The target was aminoglycoside N(6')-acetyltransferase type 1.

Target sequence: MSIVKADASNLKEWVQLSAKLFTDESFDELYKAYADFLITQKEIGFLYRRNNRSVAFINVSIRHDYVNGTDTSPVVFIEALYVLPQYRQQGIARELLSQAEQFAKESGVAQLASDCLLQNTNSELFHKSCGFEEKERVICFVKNVNRGFGLSESDE

Starting minibinder: MTPEKRARLAELEAQQKAVSEELRSLFAYAKDKESAEYKQRVAYLKVANLRINYGIYKVQGRLEKF

Predicted complex (target, then binder):
Amino acid sequence: MSIVKADASNLKEWVQLSAKLFTDESFDELYKAYADFLITQKEIGFLYRRNNRSVAFINVSIRHDYVNGTDTSPVVFIEALYVLPQYRQQGIARELLSQAEQFAKESGVAQLASDCLLQNTNSELFHKSCGFEEKERVICFVKNVNRGFGLSESDE
Amino acid sequence: MTPEKRARLAELEAQQKAVSEELRSLFAYAKDKESAEYKQRVAYLKVANLRINYGIYKVQGRLEKF
């Protein structure tokens, strides 16, 4: 099969891929967190393999607390999805999403949920192309109120 | 993760749980779901949940996930 579940035998590959997406954490910090996922199952990883190496992954969780836009509980939530640049636009992300849908079915869960930053147009379009419905947005507004030239009104 | 970030994450997770519990209580037990009071409280809590989730992602360094 092209997709395998993350486990102790492929933990390093899972972390190596995740480190390309989550750049604020060191490799060692990610490795510890991901090793803990294998024990707690807070996040479940699936790795897409090509030619004996992992080239993409998806992380999913079962969320019991409220998730915006949903009307069932719990739901399966997409925590991360990443494809190595040279493997993009080959349907790999769709295959990983289908694996997440299968995981939801096997878990007895009716809804698959996700989110993305407002400016992430590629993620928005990908989700919609895969049959997700957009439910909620939050738009934040700011008006600067001048207090005079040279004052540091942005502090605190 | 530093102890400071761990404490902040725990605080945000507790807030998320409290918001989730109140929303579920409103969905299950509110007598008049067409009232302005119900609609305003639900809308407020849904926005609070989004803000709390953003805070959690920020502490975790997971704002970019696709």
């Amino acid at each position: 099969m092209s997709i395998v579940k993350a486990d102790a035998s492929n933990l390093k590959e899972w972390v190596q891929l995740s480190a390309k997406l989550f750049t604020d954490e060191s490799f060692d910090e990610l490795y510890k967190a991901y090793a803990d996922f294998l024990i707690t199952q807070k996040e479940i990883g699936f790795l897409y393999r090509r030619n004996n190496r992992s080239v993409a992954f998806i992380n999913v969780s079962i969320r019991h607390d409220y998730v915006n836009g949903t009307d069932t509980s719990p739901v399966v939530f997409i925590e991360a999805l990443y494809v190595l640049p040279q493997y993009r636009q080959q349907g790999i992300a769709r295959e990983l999403l289908s694996q997440a849908e299968q995981f939801a079915k096997e878990s007895g869960v009716a809804q698959l949920a996700s989110d993305c930053l407002l400016q992430n147009t590629n993620s928005e379009l990908f989700h919609k192309s895969c049959g997700f419905e957009e439910k909620e947005r939050v738009i934040c507004f700011v008006k600067n109120v001048n207090r005079g030239f040279g004052l540091s009104e942005s502090d605190e | 993760m530093t102890p400071e970030k761990r404490a902040r994450l725990a605080e945000l997770e507790a807030q998320q749980k409290a918001v989730s519990e109140e929303l579920r209580s409103l969905f299950a037990y509110a007598k008049d779901k067409e009232s302005a009071e119900y609609k305003q409280r639900v809308a407020y809590l849904k926005v609070a949940n989004l803000r709390i989730n953003y805070g959690i992602y920020k502490v975790q360094g997971r704002l970019e996930k696709f």

All structures and binding effects described here came from computational prediction, and none should be taken as an experimental result.

The first candidate combined Phe27Tyr, Asn49Leu and Leu50Tyr and was a much poorer predicted binder than the starting design, which remained the current lead. In that design, binder Phe27 and Asn49 lay against target Tyr66, Asn49 hydrogen-bonded to the Tyr66 backbone and to target Asn68, and binder Leu50 touched Asn68 and Val138. The candidate could not be placed reliably on the target. Leucine cannot make asparagine's side-chain hydrogen bonds, and the tyrosines added bulk, so either change may have spoiled the fit.

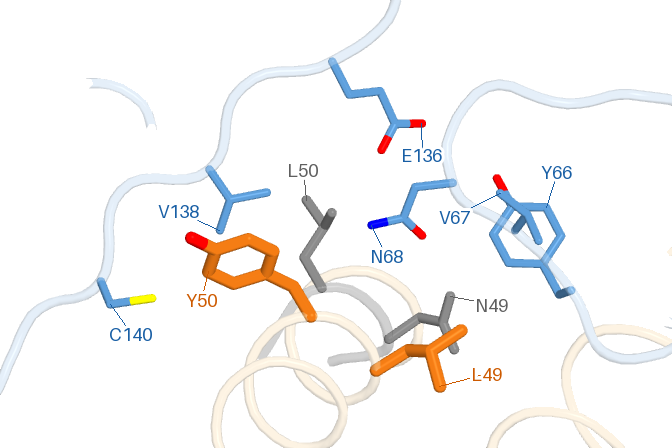
Leu50Tyr and Asn49Leu near target Tyr66, Asn68 and Val138, with old side chains in gray, new ones in orange and target residues in blue. These views use one predicted model apiece and draw its polar contacts as dashes; the text counts only contacts that most of the models share.

Glu13Gln, Arg24Tyr and Glu64Asn together gave a better predicted binder, which became the current lead. On the binder's first helix, Arg24 had touched target Asp65 and hydrogen-bonded to Ser73 and the His64 backbone. Tyr24 gave up those bonds but rested against target Asp65, Tyr66 and Ser73, suggesting that a broad ring suited this loop. Binder positions 13 and 64 had little contact before or after, although their edits may also have contributed.

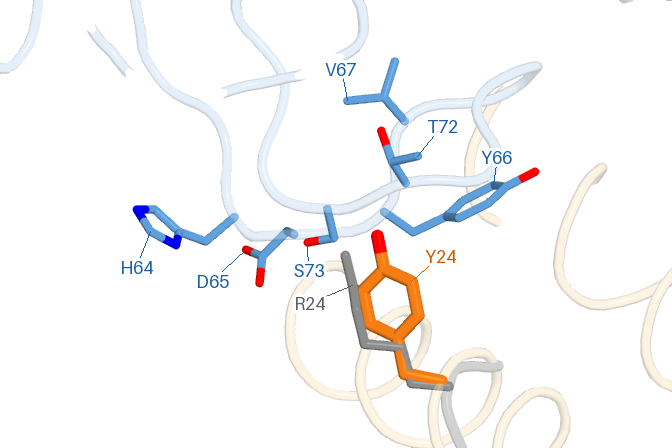
Arg24Tyr beside target His64, Asp65, Tyr66 and Ser73.

With Gln16Tyr, Leu23Thr and Arg62Ile, the design became a far poorer predicted binder, and no dependable binding arrangement emerged. In the current lead, binder Gln16 only grazed target Asp65, Leu23 leaned on Tyr66, and Arg62 lay against Phe22 while forming a salt bridge with Glu43. Threonine offers less nonpolar surface and isoleucine has no charge, so two separate patches may have been weakened.

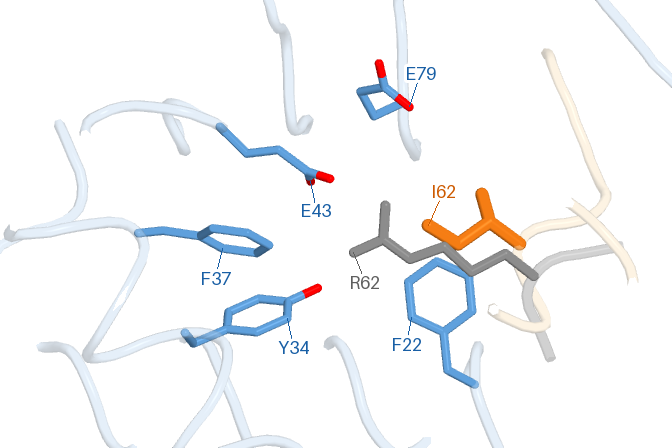
Arg62Ile, laid onto the earlier design's pose, near target Phe22 and Glu43.

The candidate carrying Lys46Met, Arg62Met and Leu63Asp was also a much poorer predicted binder. Binder Met46 kept the lysine's contacts with target Tyr66 and Asn68, and Asp63 stayed against Leu117 while adding a hydrogen bond to Asn120. Met62 still touched target Phe22 but lost the Glu43 salt bridge. Backbone pairing with target Leu81 passed from binder Lys65 to Asn64, and binder Tyr57 lost its bond to target Arg63. The lost charges and the rearranged binder tail were both plausible causes.

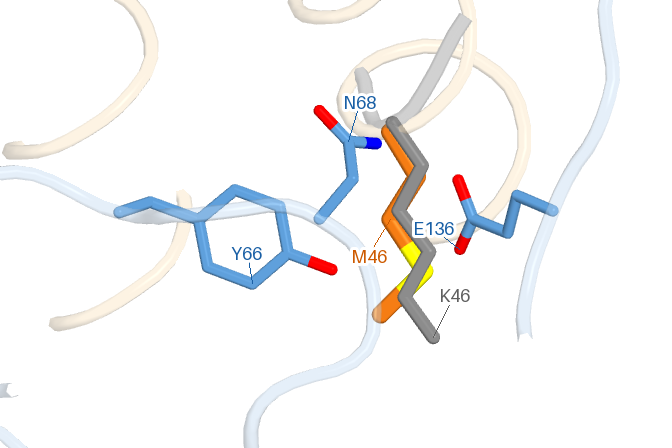
Lys46Met near target Tyr66, Asn68 and Glu136.

Ser20Ala, Lys46Arg and Leu50Lys produced a far poorer predicted binder despite several new contacts. Binder Arg46 added a hydrogen bond to target Tyr66, and Lys50 reached Glu136 with a salt bridge and the Arg137 backbone with a hydrogen bond. Ala20, however, lacked the hydroxyl that had bonded to the target's Tyr66 backbone. That loss, or the cost of placing a charge beside nonpolar Val138, may have outweighed the gains.

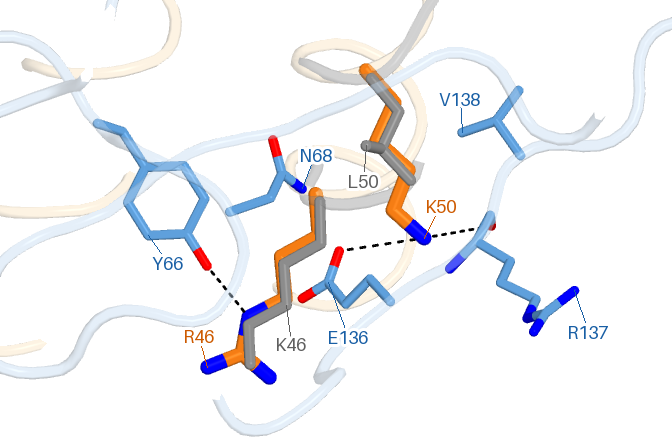
Leu50Lys and Lys46Arg near target Tyr66, Asn68, Glu136, Arg137 and Val138.

A poorer predicted binder came from Met1Ala, Tyr57Val and Lys65Gln, and it sat differently on the target. Binder Tyr57 had hydrogen-bonded to target Arg63 and Asp115, whereas Val57 touched Leu117. Binder Lys65 had formed a salt bridge with Asp115, but Gln65 lay against target Tyr82, pairing its backbone with Leu81 and Val83. Ala1 and nearby binder residues picked up target Asp24 and Glu29, while binder Phe27 left Tyr66. Removing two partners of Asp115 may have let the binder slide.

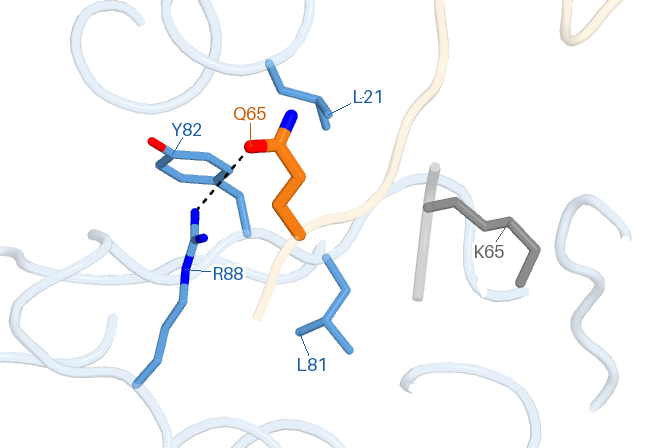
Lys65Gln, with the old binder laid onto the new pose, near target Leu21, Leu81 and Tyr82.

Next came Lys17Ser, Lys46Arg and Leu50Glu, a poorer predicted binder than the current lead. Binder position 17 only brushed target Asp65 with either side chain. Arg46 again hydrogen-bonded to target Tyr66, though it and binder Asn49 no longer packed against that residue. Glu50 kept the leucine's contacts with target Asn68 and Val138 but brought a negative charge close to Asp115 and Glu136, which was probably repulsive.

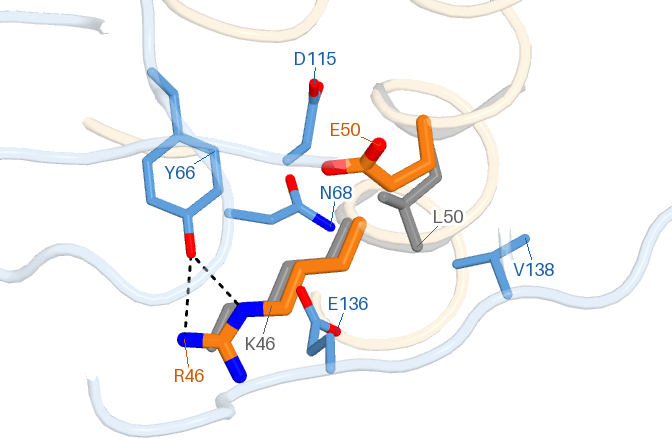
Leu50Glu and Lys46Arg near target Tyr66, Asn68, Asp115, Glu136 and Val138.

Introducing Tyr24Val, Phe27Val and Tyr57Val made the design a much poorer predicted binder. The binder's rings at 24 and 27 had both met target Tyr66, and Tyr57 had engaged Arg63 and Asp115. None of the valines held a consistent contact with the target, most likely because they were too short to span the gap from the helices.

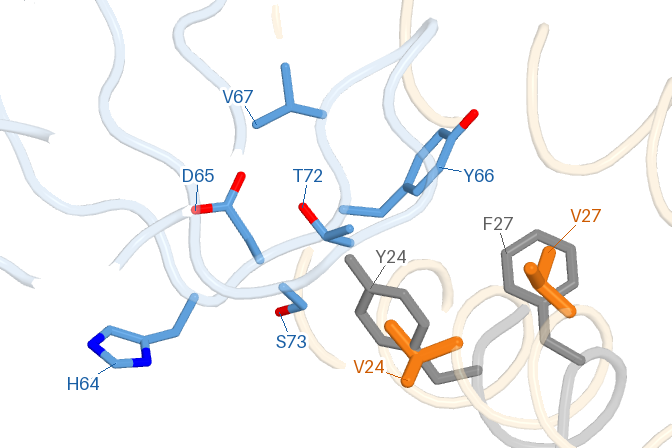
Tyr24Val and Phe27Val beside target Asp65, Tyr66 and Ser73.

The more conservative set Tyr57Phe, Leu63Met and Phe66Leu yielded a poorer predicted binder. Without a hydroxyl, binder Phe57 still touched target Asp115 but no longer hydrogen-bonded to it or to Arg63. Met63 preserved the contact with target Leu117. The binder's terminal Phe66 had nestled among target Ile78, Leu81, Ser123, Phe126 and His127, whereas Leu66 packed only against Leu81 and took over Lys65's backbone pairing with it. This pocket seemed to prefer the larger ring, though the lost hydrogen bonds could also have mattered.

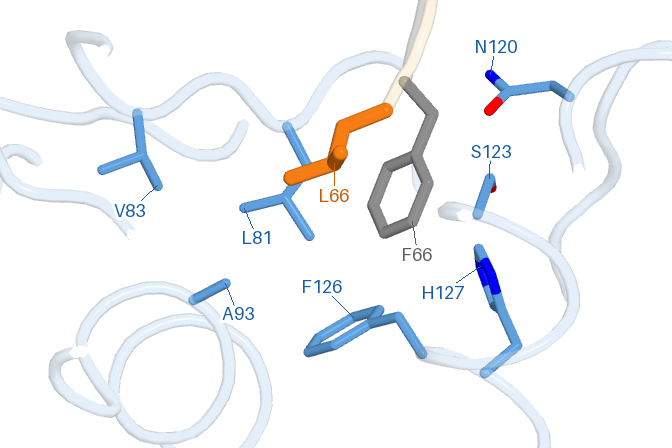
Phe66Leu among target Leu81, Ser123, Phe126 and His127.

Phe27Ile, Lys46Tyr and Leu50Val resulted in a poorer predicted binder. Binder Tyr46 and Val50 reproduced the earlier contacts with target Tyr66, Asn68 and Val138. Ile27, however, made no lasting contact, and binder Tyr24 stopped packing against target Ser73. As with valine at 27, a short branched side chain apparently could not stand in for the ring against Tyr66.

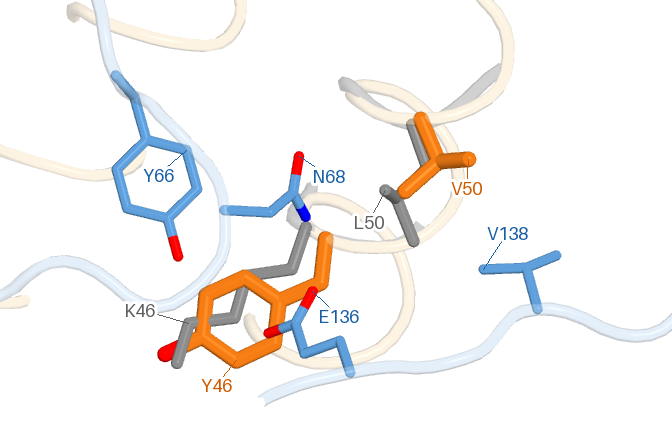
Lys46Tyr and Leu50Val near target Tyr66, Asn68 and Val138.

The candidate with Leu50Ile, Tyr57Arg and Lys65Arg was a better predicted binder and took over as the current lead. Binder Ile50 retained target Asn68 and Val138. Arg57 replaced the tyrosine's hydrogen bonds with a salt bridge to target Asp115, at the price of lying near the like-charged Arg63. Arg65 kept its own Asp115 salt bridge and the Leu81 backbone pairing, and hydrogen-bonded to the backbone of target Glu79 as well as Ile78 and Asp115. Binder Arg62 switched from target Glu43 to Glu25, and Leu63 left Leu117. Two arginines around Asp115 offered a plausible explanation, but no edit was tested alone.

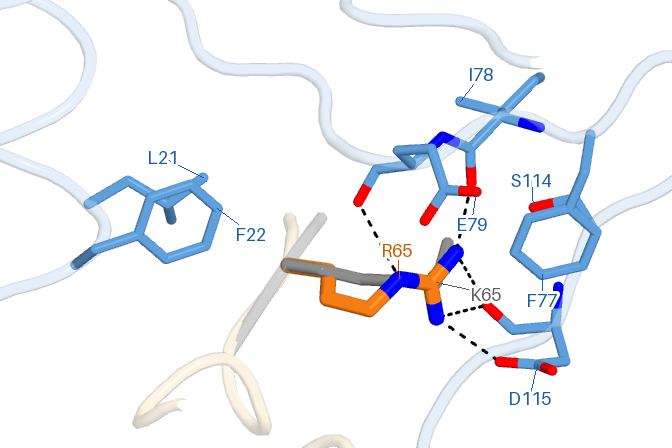
Lys65Arg among target Phe77, Ile78, Glu79 and Asp115.

Against this lead, Tyr24Phe, Phe27Val and Lys46Glu gave a far poorer predicted binder. Binder Phe24 packed as the tyrosine had, but lacked the hydrogen bond that Tyr24 made to the target's Asp65 backbone in the current lead. Val27 again fell away from target Tyr66. Glu46 hydrogen-bonded to Tyr66 but placed an acid near target Glu136. Each edit thus had a possible cost.

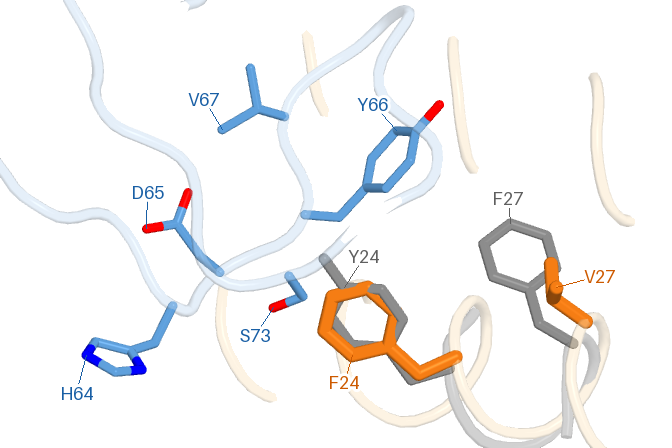
Tyr24Phe and Phe27Val beside target Asp65, Tyr66 and Ser73.

A much poorer predicted binder also followed from Asn53Leu, Arg62Gln and Arg65Gln. Binder position 53 stayed only loosely in touch with the target. Gln62 kept target Phe22 but lost the Glu25 salt bridge. Gln65 held on to the target's Ile78 and Leu81 backbone but lost the Asp115 salt bridge and the hydrogen bonds to the Glu79 and Asp115 backbone. Neutral amides appeared to be weak substitutes for arginine on this acidic surface.

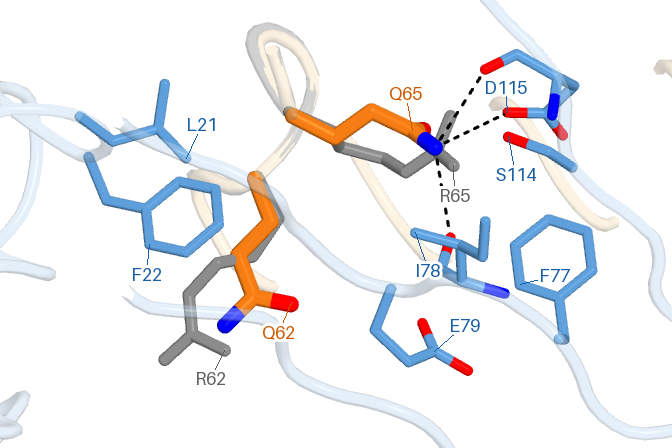
Arg65Gln and Arg62Gln near target Phe22, Ile78, Glu79 and Asp115.

Combining Phe27Met, Lys46Ile and Phe66Asn made a poorer predicted binder. Binder Met27 and Ile46 both maintained contact with target Tyr66. Asn66 exchanged the ring's packing against target Ile78, Leu81, Ser123 and His127 for hydrogen bonds to Asn120, Ser123 and the Asp115 backbone. Those bonds probably did not repay the loss of buried nonpolar surface.

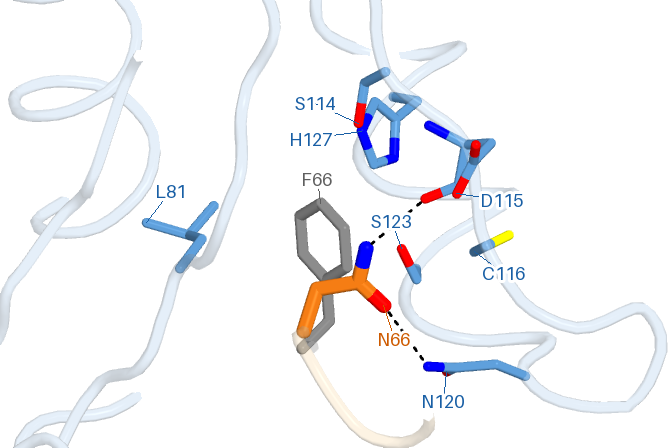
Phe66Asn near target Leu81, Asp115, Asn120, Ser123 and His127.

Ile50Gln, Asn53Ser and Arg57Met likewise left the design a poorer predicted binder. Binder Gln50 still lay against target Asn68 and Val138 and added a backbone hydrogen bond to Asn68, while Ser53 lost the asparagine's faint contacts. Met57 removed the charge conflict with target Arg63 but only skimmed Asp115, suggesting that the salt bridge had been worth the nearby repulsion.

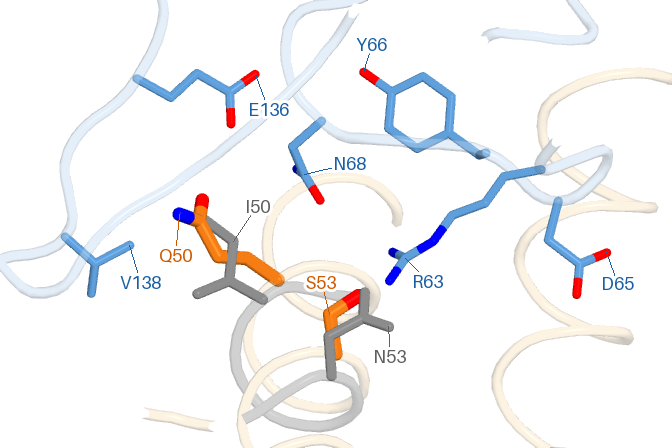
Ile50Gln and Asn53Ser near target Arg63, Tyr66, Asn68 and Val138.

With Phe27Met, Asn49Ala and Arg65Gln, the candidate was a far poorer predicted binder. Binder Met27 hardly reached target Tyr66 this time, and Ala49 touched it but lost the hydrogen bonds to its backbone and to Asn68. Gln65 again gave up the Asp115 salt bridge, and binder Arg62 lost its pairing with target Glu25. New interactions, binder Asn53 with target Asp115 and Arg57 with Glu79, apparently did not compensate.

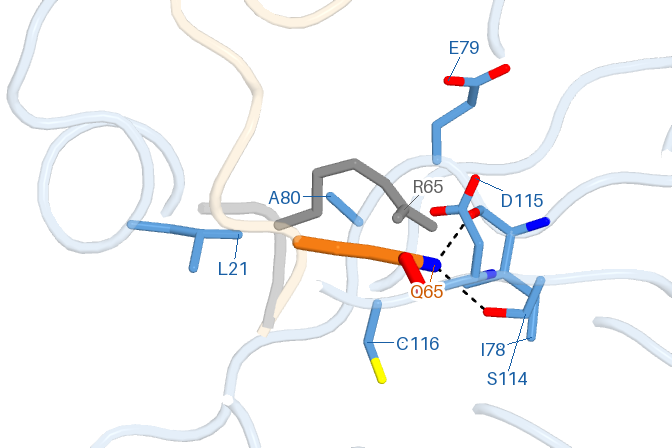
Arg65Gln near target Ile78, Glu79 and Asp115.

The best design overall carried Glu13Gln, Arg24Tyr, Leu50Ile, Tyr57Arg, Glu64Asn and Lys65Arg. It was a far better predicted binder than the starting design, and its interface was modelled with confidence.

Final minibinder: MTPEKRARLAELQAQQKAVSEELYSLFAYAKDKESAEYKQRVAYLKVANIRINYGIRKVQGRLNRF

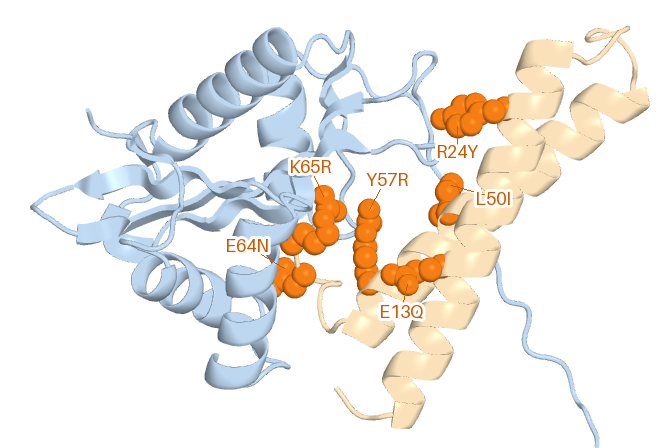
The whole final complex, with the target in pale blue, the binder in pale orange and side chains that differ from the start as orange spheres.

Because edits always came in groups, the preferences at individual positions remained inferences. Around the target loop bearing Asp65, Tyr66 and Asn68, the predictions favored a snug nonpolar cradle of binder Leu23, Tyr24 and Phe27, with Ser20 and Asn49 hydrogen-bonding to the Tyr66 backbone. They also favored keeping Lys46, although its replacements largely preserved its contacts, and placing isoleucine or leucine at 50 against target Val138.

On the target's acidic surface, the predictions favored arginines at binder 57 and 65 for Asp115, and at 62 for Glu25 or Glu43 beside Phe22. At the binder's end, they favored Phe66 filling the pocket lined by target Ile78, Leu81, Ser123 and His127.

They disfavored shrinking the aromatic side chains, neutralizing binder 62 or 65, removing the hydrogen-bonding groups at 20 or 49, and putting acids at 46 or 50 near target Glu136. Extra polar contacts repeatedly appeared in poorer predicted binders, so the predictions favored preserving these anchors over trading them for new bonds.